Interface requirements of a minibinder against the phosphohistidine phosphatase SixA

The target is SixA, a phosphohistidine phosphatase from a gammaproteobacterium. Its site comprises a loop and a neighbouring helical surface bordered by a strand.

Target sequence: MKLYVLRHGAAEPLALSDAARRLTPRGEAEVRAVALACAQRLAGLQRIVTSPYQRARQTAAELMRTLNFAGELLVEAALTPAGDAGQVATLIDALGGETLLVSHQPLVGELLCYLTDREDLASMDTANLAALDITACARGGARLLWLQRPPG

The starting binder has 84 residues and four helices: MTGEEFYELLEKIDKIQDEVFKIVEEKHGKSFEEIYKEYEESGEEDSEEAKDKFKYDYNKMYKKLLIKNGYGEEEAEKIINDGP

Backbone model:
Amino acid sequence: MKLYVLRHGAAEPLALSDAARRLTPRGEAEVRAVALACAQRLAGLQRIVTSPYQRARQTAAELMRTLNFAGELLVEAALTPAGDAGQVATLIDALGGETLLVSHQPLVGELLCYLTDREDLASMDTANLAALDITACARGGARLLWLQRPPG
Amino acid sequence: MTGEEFYELLEKIDKIQDEVFKIVEEKHGKSFEEIYKEYEESGEEDSEEAKDKFKYDYNKMYKKLLIKNGYGEEEAEKIINDGP
Repeated sequence: MKLYVLRHGAAEPLALSDAARRLTPRGEAEVRAVALACAQRLAGLQRIVTSPYQRARQTAAELMRTLNFAGELLVEAALTPAGDAGQVATLIDALGGETLLVSHQPLVGELLCYLTDREDLASMDTANLAALDITACARGGARLLWLQRPPG
Repeated sequence: MTGEEFYELLEKIDKIQDEVFKIVEEKHGKSFEEIYKEYEESGEEDSEEAKDKFKYDYNKMYKKLLIKNGYGEEEAEKIINDGP
């Protein structure tokens, strides 16, 4: 089973309310570029699950428009920055099917490290998209297939 | 939720935030980008105070405009802190 993990695009500085921070024009362009680069590899995607934070919702919207995505869309508080990697793994297991998560650091790094049982995967820049092959939604139950950075 | 519902909520919140920025930037006589850049470059106490005052004014105005657009007070606080 494939899982995709996307960190939101570049956003406004942390000087404002964190939940309200929005993507910059550069962040929007980066997400669009990553979506285009991955379009064929994402052709089987069944579901997008996004954090309720504005920058994550904007990232999901940009991805959906670029891919012309018409599958299931969920908004989950479990994907906010303070989320727990083990609880997210439980959510993914319950949902089934090919899912893309739109979330934040530190959670995306913690989730990658948890699922792969690797400490070297904690660093994800904005608009990075990781693909995992999941055999079990538990610690060490996945391996990294690829990591896509914004082209250009 | 449906894609249509998702886009509609996203656009509504985005437009409210644009109005908040417009009002608060007019009040401060500077864009937020200018205030934040000055803070990053200098780190001086005055520039930090300007940044913090803008953040305070922004959140206060955001709450007011959310309520004006039909959100209850508790719901507006949740949107500001946790997202819609």

Binder helix 1 initially lies along target Arg22 and Arg57 to Arg65, while helices 1 to 3 gather around Leu16 of the target loop. All complexes here are modelled, and the outcomes are predictions drawn from them rather than measurements. Each step edits the template, the best design so far, and is compared with it; edits carry forward only where stated. Residues not marked as the target's belong to the binder.

1. In p.Phe21Tyr/p.Asp82Glu, the original helix 1 phenylalanine rests on target Leu16, and the helix 4 aspartate grazes target Ala19, Pro52 and Tyr53. The result is a predicted gain, and both edits enter the template. Each position keeps its partners, while Val20 and Tyr62 now reach target Leu16, suggesting better packing around the loop.

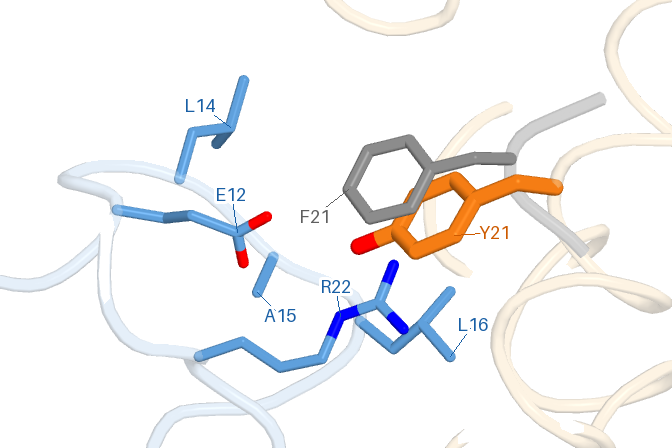
p.Phe21Tyr beside target Leu16 and Arg22, with the old side chain gray, the new orange and target residues blue. The close-ups each come from a single predicted structure, whose polar contacts are dashed; only those that persist from model to model count as bonds in the text.

2. p.Ile79Val/p.Ile80Val shortens two helix 4 residues, the first brushing target Ala19, the second hydrogen bonding through its backbone to target Ser17. This is expected to hurt. The bond survives, but packing around target Leu16 rearranges, so the larger isoleucines may support it indirectly.

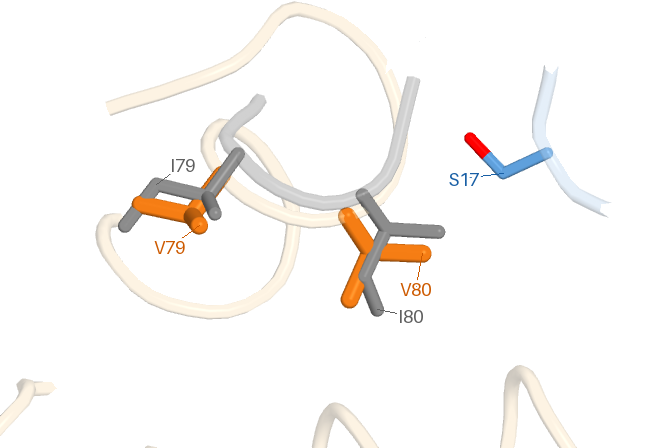
p.Ile79Val/p.Ile80Val near target Ser17.

3. p.Thr2Phe/p.Asp18Glu alters a loop residue skimming target Leu73 and a helix 1 salt bridge to target Arg22. A large loss is predicted, with no reliable placement of the binder. The bridge may be sensitive to side-chain length, though either edit could be responsible.

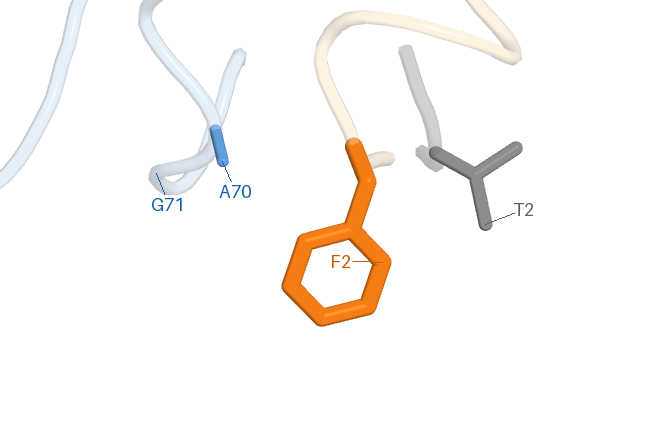
p.Thr2Phe with target Ala70 and Gly71.

4. Before p.Ile13Gly/p.Pro84Ala, Ile13 lightly contacts target Gln54 and Arg57, and the terminal proline leans on that arginine. The pair is predicted to be very damaging. Ala84 keeps the contact and adds a backbone hydrogen bond with target Pro52, whereas Gly13 disengages; glycine's flexibility plausibly destabilises helix 1.

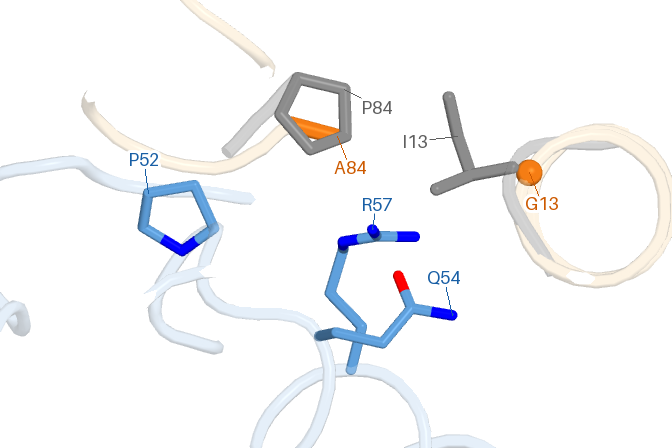
p.Ile13Gly/p.Pro84Ala with target Pro52, Gln54 and Arg57.

5. p.Leu9His/p.Tyr21Trp replaces helix 1 residues that respectively graze target Arg57 and cover target Leu16. It is predicted to weaken binding. Trp21 retains its partner, His9 has none, and the binder shifts, perhaps to accommodate the larger ring.

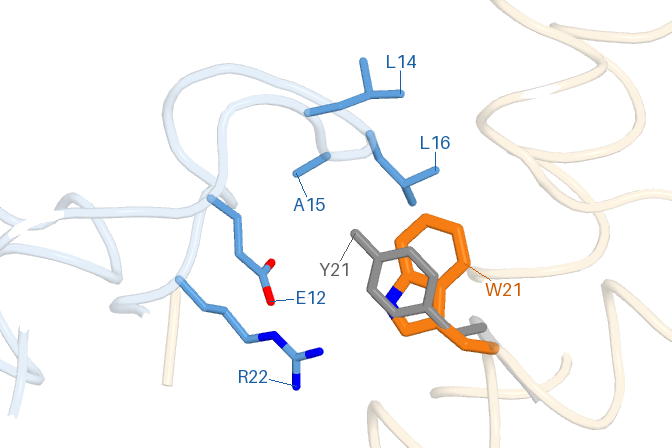
p.Tyr21Trp beside target Leu14, Ala15 and Leu16.

6. In p.Gln17Trp/p.Tyr21Ile/p.Gly83Asp, the glutamine lies against target Leu16, Ala20 and Arg22, the tyrosine against target Leu16, and the tail glycine loosely by target Ala19 and Pro52. The predicted loss is large. No dependable complex emerges; a bulky tryptophan may crowd the site, but the three effects cannot be separated.

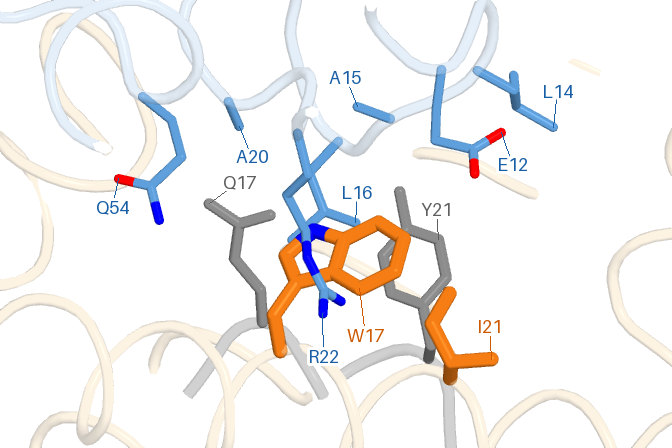
p.Gln17Trp/p.Tyr21Ile with target Leu16, Ala20 and Arg22.

7. p.Phe6Leu/p.Asp14Val/p.Glu44Ser removes a helix 1 ring contacting target Arg57, Ala61, Met64 and Leu73 among others, a salt bridge to target Arg22, and a loop charge outside the interface. The combination is predicted to be advantageous and becomes the template. The binder shifts: Leu6 meets target Ala61, Val14 rests on target Arg22, Glu4 pairs with target Arg65, and Gln17 hydrogen bonds to target Gln54. This new seating apparently outweighs the contacts surrendered.

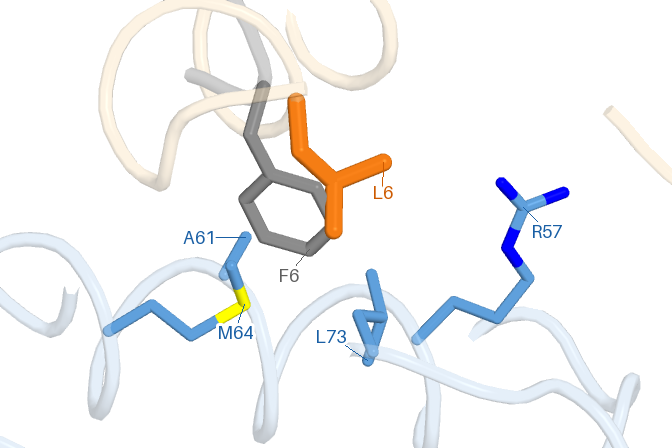
p.Phe6Leu near target Ala61 and Met64, with the old binder superposed on the new pose.

8. In p.Leu9Tyr/p.Phe32Tyr, Leu9 has no stable partner, while Phe32 in helix 2 covers target Leu14, Ala15 and Leu16. The edits are predicted to strengthen binding, and both are retained. The tyrosines leave these contacts unchanged, so the cause is unclear.

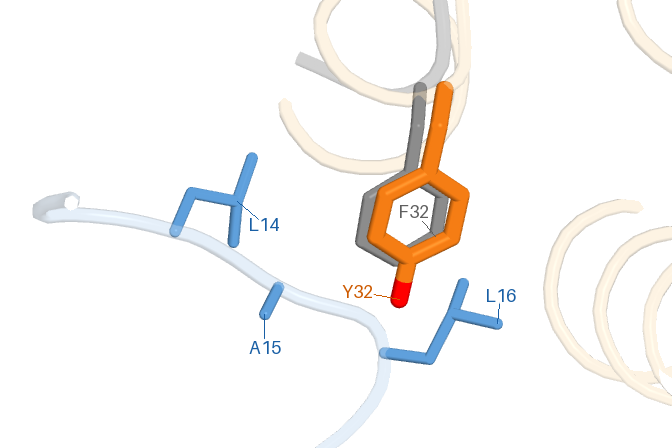
p.Phe32Tyr against target Leu14, Ala15 and Leu16.

9. p.Glu11Asp/p.Pro84Tyr alters a helix 1 acid near the like-charged target Glu28, and the proline that now touches target Gln54 and hydrogen bonds through its backbone to target Arg57. A loss is predicted. Asp11 withdraws and Tyr84 simply lies against the arginine; losing the terminal contacts may cost more than easing the repulsion returns.

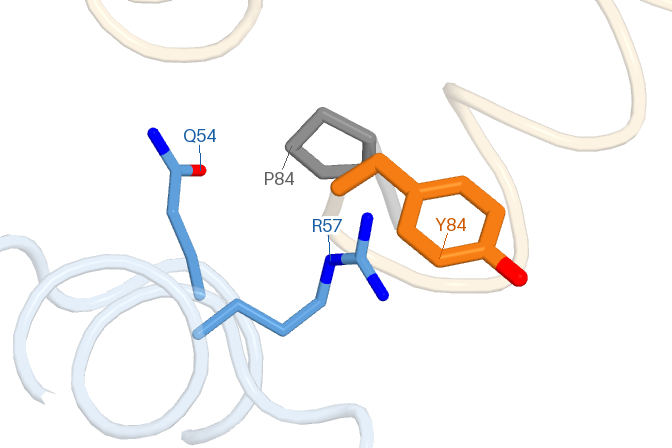
p.Pro84Tyr with target Gln54 and Arg57.

10. p.Leu10Ala/p.Tyr32Trp trims a helix 1 leucine seated on target Arg57 and Gln58 and enlarges the ring over target Leu14 to Leu16. This is expected to hurt severely. The binder's position becomes uncertain, possibly because alanine cannot fill the leucine's space, although tryptophan may contribute.

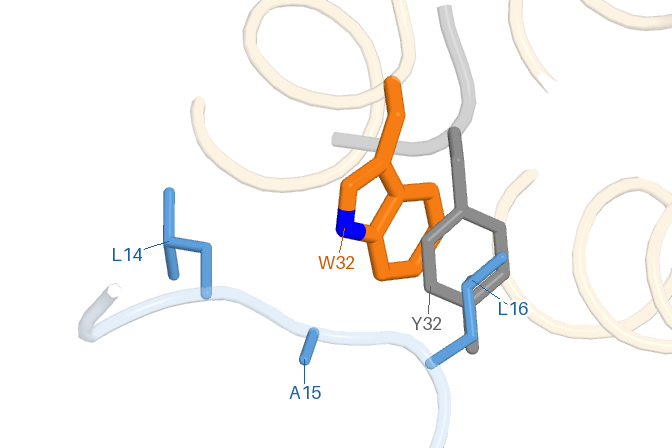
p.Tyr32Trp beside target Leu14, Ala15 and Leu16.

11. Before p.Gly3Glu/p.Lys55Met, Gly3 skims target Ala61, Met64 and Arg65, and Lys55 in helix 3 contacts target Leu16 and hydrogen bonds to its backbone. The step brings a large predicted loss. The binder docks differently, with Glu3 by target Glu110 and Cys113 and Met55 on target Pro13 and Leu14. Added bulk at position 3 or methionine's lack of a side-chain donor could explain the move.

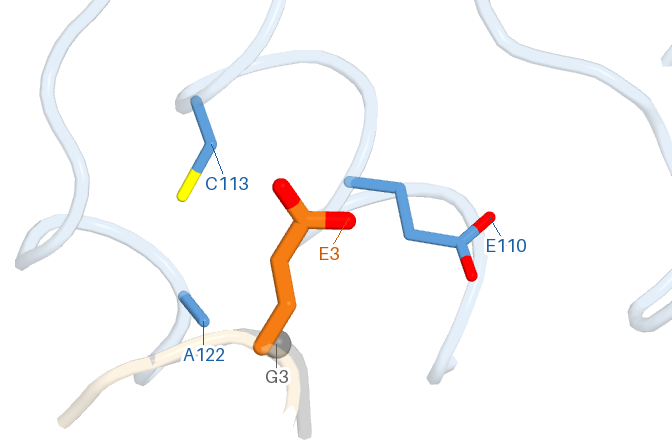
p.Gly3Glu near target Glu110 and Cys113, with the old binder superposed on the new pose.

12. p.Tyr7Thr/p.Val14Glu/p.Gln17Asp spans helix 1, where Tyr7 meets target Arg65, Val14 meets target Arg22, and Gln17 hydrogen bonds to target Arg22 and Gln54. Binding is predicted to weaken greatly. Yet Thr7 hydrogen bonds to target Arg65, Glu14 to target Gln54 and Gln58, and Asp17 forms a salt bridge with target Arg22. These polar contacts may not repay the cost of stripping water from two carboxylates.

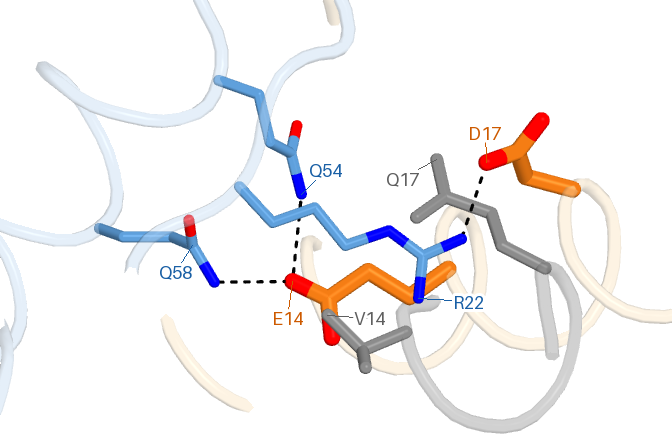
p.Val14Glu/p.Gln17Asp with target Arg22, Gln54 and Gln58.

13. p.Ile13Asn/p.Tyr32Lys replaces a marginal contact with target Gln54 and the ring covering target Leu14 to Leu16. It is predicted to be damaging. Asn13 has no lasting partner, and Lys32 gives up the packing while bringing positive charge near target Arg22, probably a poor exchange.

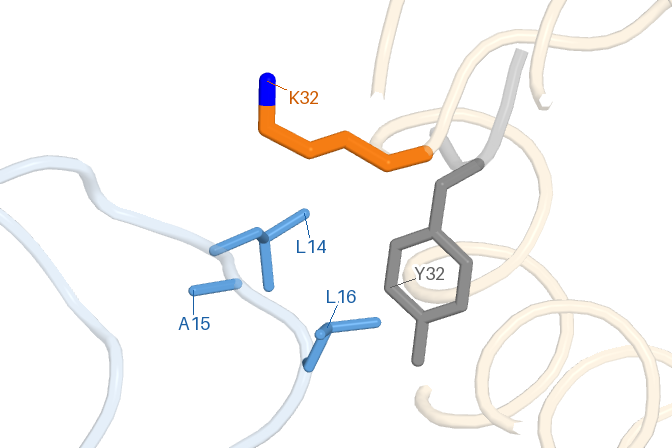
p.Tyr32Lys with target Leu14, Ala15 and Leu16.

14. p.Asp18Glu/p.Tyr21Phe lengthens the acid paired with target Arg22 and removes the hydroxyl from a ring on target Leu16. The outcome is a large predicted loss. Both contacts persist, but Gln17 loses its hydrogen bond to the arginine and Phe54 leaves the leucine, suggesting that this region needs precise geometry.

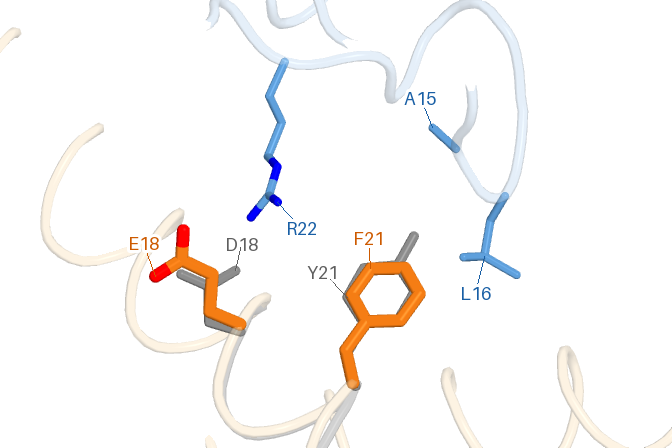
p.Asp18Glu/p.Tyr21Phe beside target Ala15, Leu16 and Arg22.

15. p.Asp52Asn/p.Asn81Lys changes residues in helices 3 and 4 that lack stable target contacts. The edits are predicted to be tolerated, with essentially no change, and are not kept. Neither new residue engages the target, which probably explains the indifference.

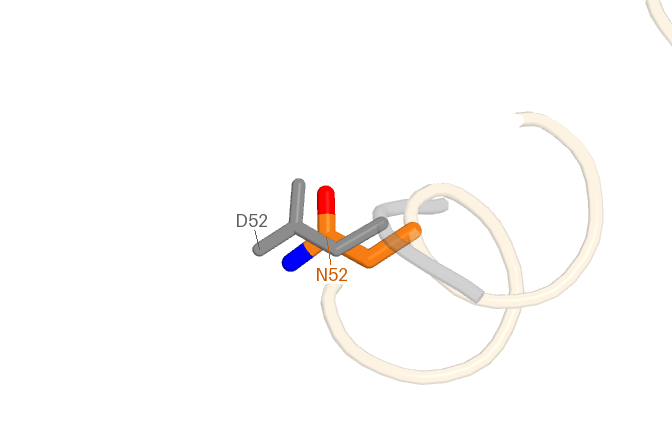
p.Asp52Asn, with no target residue close enough to draw.

16. p.Glu4Met/p.Gln17Asp affects the salt bridge to target Arg65 and the hydrogen bonds to target Arg22 and Gln54. It is expected to hurt greatly. Met4 only brushes its former partner, and Asp17 pairs with target Arg22 alone. As in step 12, the shorter acid seems a poor substitute for an amide linking two residues.

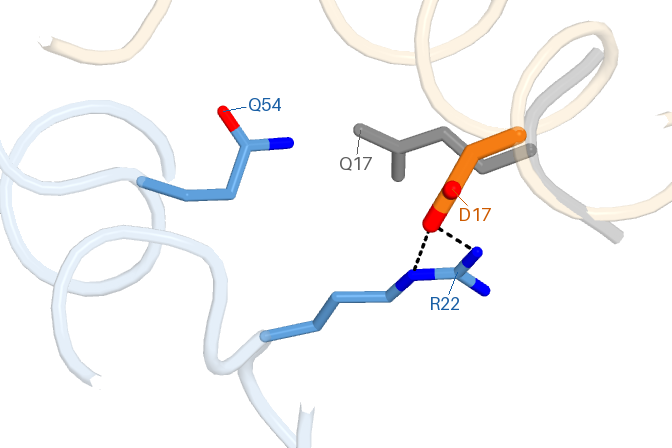
p.Gln17Asp with target Arg22 and Gln54.

17. p.Val14Ala/p.Tyr21Phe pares down side chains resting on target Arg22 and Leu16, respectively. A predicted loss follows, although both keep their contacts. It is milder than in step 14, which shares p.Tyr21Phe, implying that Glu18 costs more than Ala14 in this background.

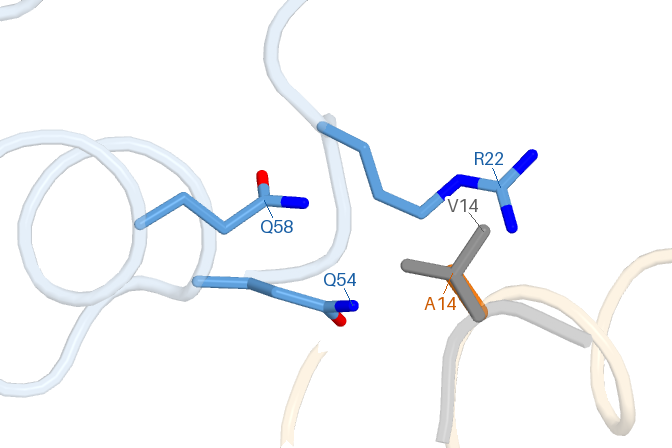
p.Val14Ala near target Arg22, Gln54 and Gln58.

18. p.Glu11Pro/p.Phe54Tyr/p.Tyr58Phe changes the acid near target Glu28 and two helix 3 rings on target Leu16. The set is predicted to be highly damaging. The binder shifts, and of the three only Phe58 stays in contact. Proline, lacking a backbone hydrogen-bond donor, may distort helix 1.

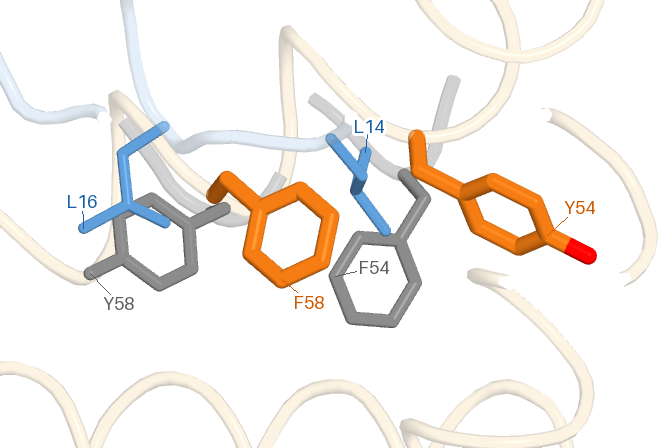
p.Phe54Tyr/p.Tyr58Phe near target Leu14 and Leu16, with the old binder superposed on the new pose.

19. p.Leu10Ala/p.Glu11Asn shortens the leucine on target Arg57 and Gln58 and neutralises the acid near target Glu28. Binding is predicted to weaken sharply, and the binder cannot be placed reliably. The parallel with step 10 points to Leu10, although its edit is never tested alone.

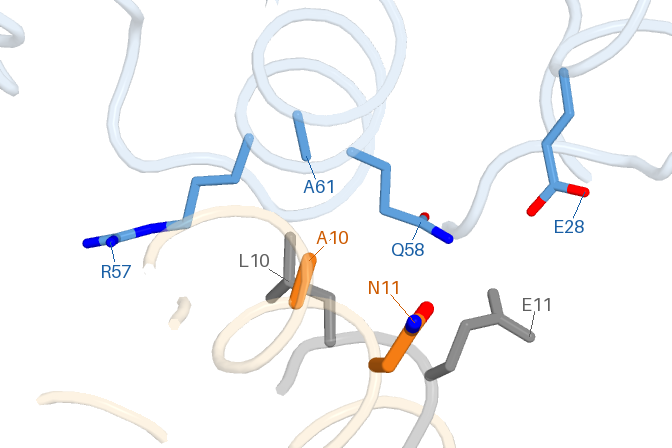
p.Leu10Ala/p.Glu11Asn with target Glu28, Arg57 and Gln58.

The best design combines steps 1, 7 and 8, with a confidently modelled interface and a large predicted gain over the start: MTGEELYEYLEKIVKIQDEVYKIVEEKHGKSYEEIYKEYEESGSEDSEEAKDKFKYDYNKMYKKLLIKNGYGEEEAEKIINEGP

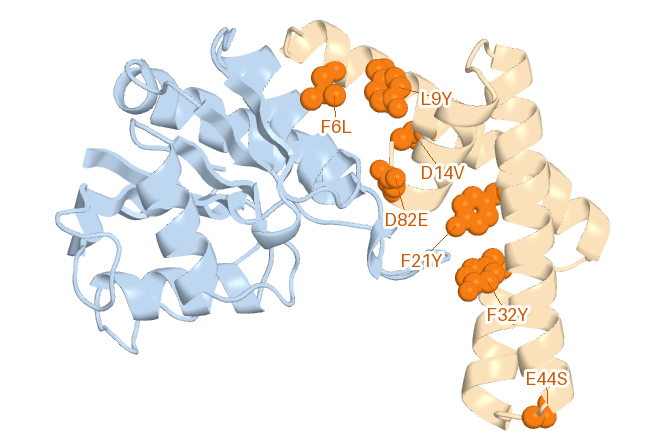
The final complex, with the target pale blue, the binder pale orange and side chains differing from the start as orange spheres.

The predictions favor an aromatic enclosure of target Leu14 to Leu16, built from Tyr21, Tyr32, Tyr36, Phe54 and Tyr58, with Lys55 hydrogen bonding to the loop's backbone. Around target Arg22 they favor a compact hydrophobic Val14, a short acidic Asp18 and a neutral Gln17 that also reaches target Gln54. Along the target helix, Leu6, Tyr7, Leu10 and Pro84 supply packing, and Glu4 complements target Arg65.

Because the edits come in groups, these preferences remain inferences. The models argue against shrinking Leu10, lengthening Asp18, placing aspartate at 17 or lysine at 32, putting tryptophan against the target loop, and introducing glycine or proline midway along helix 1.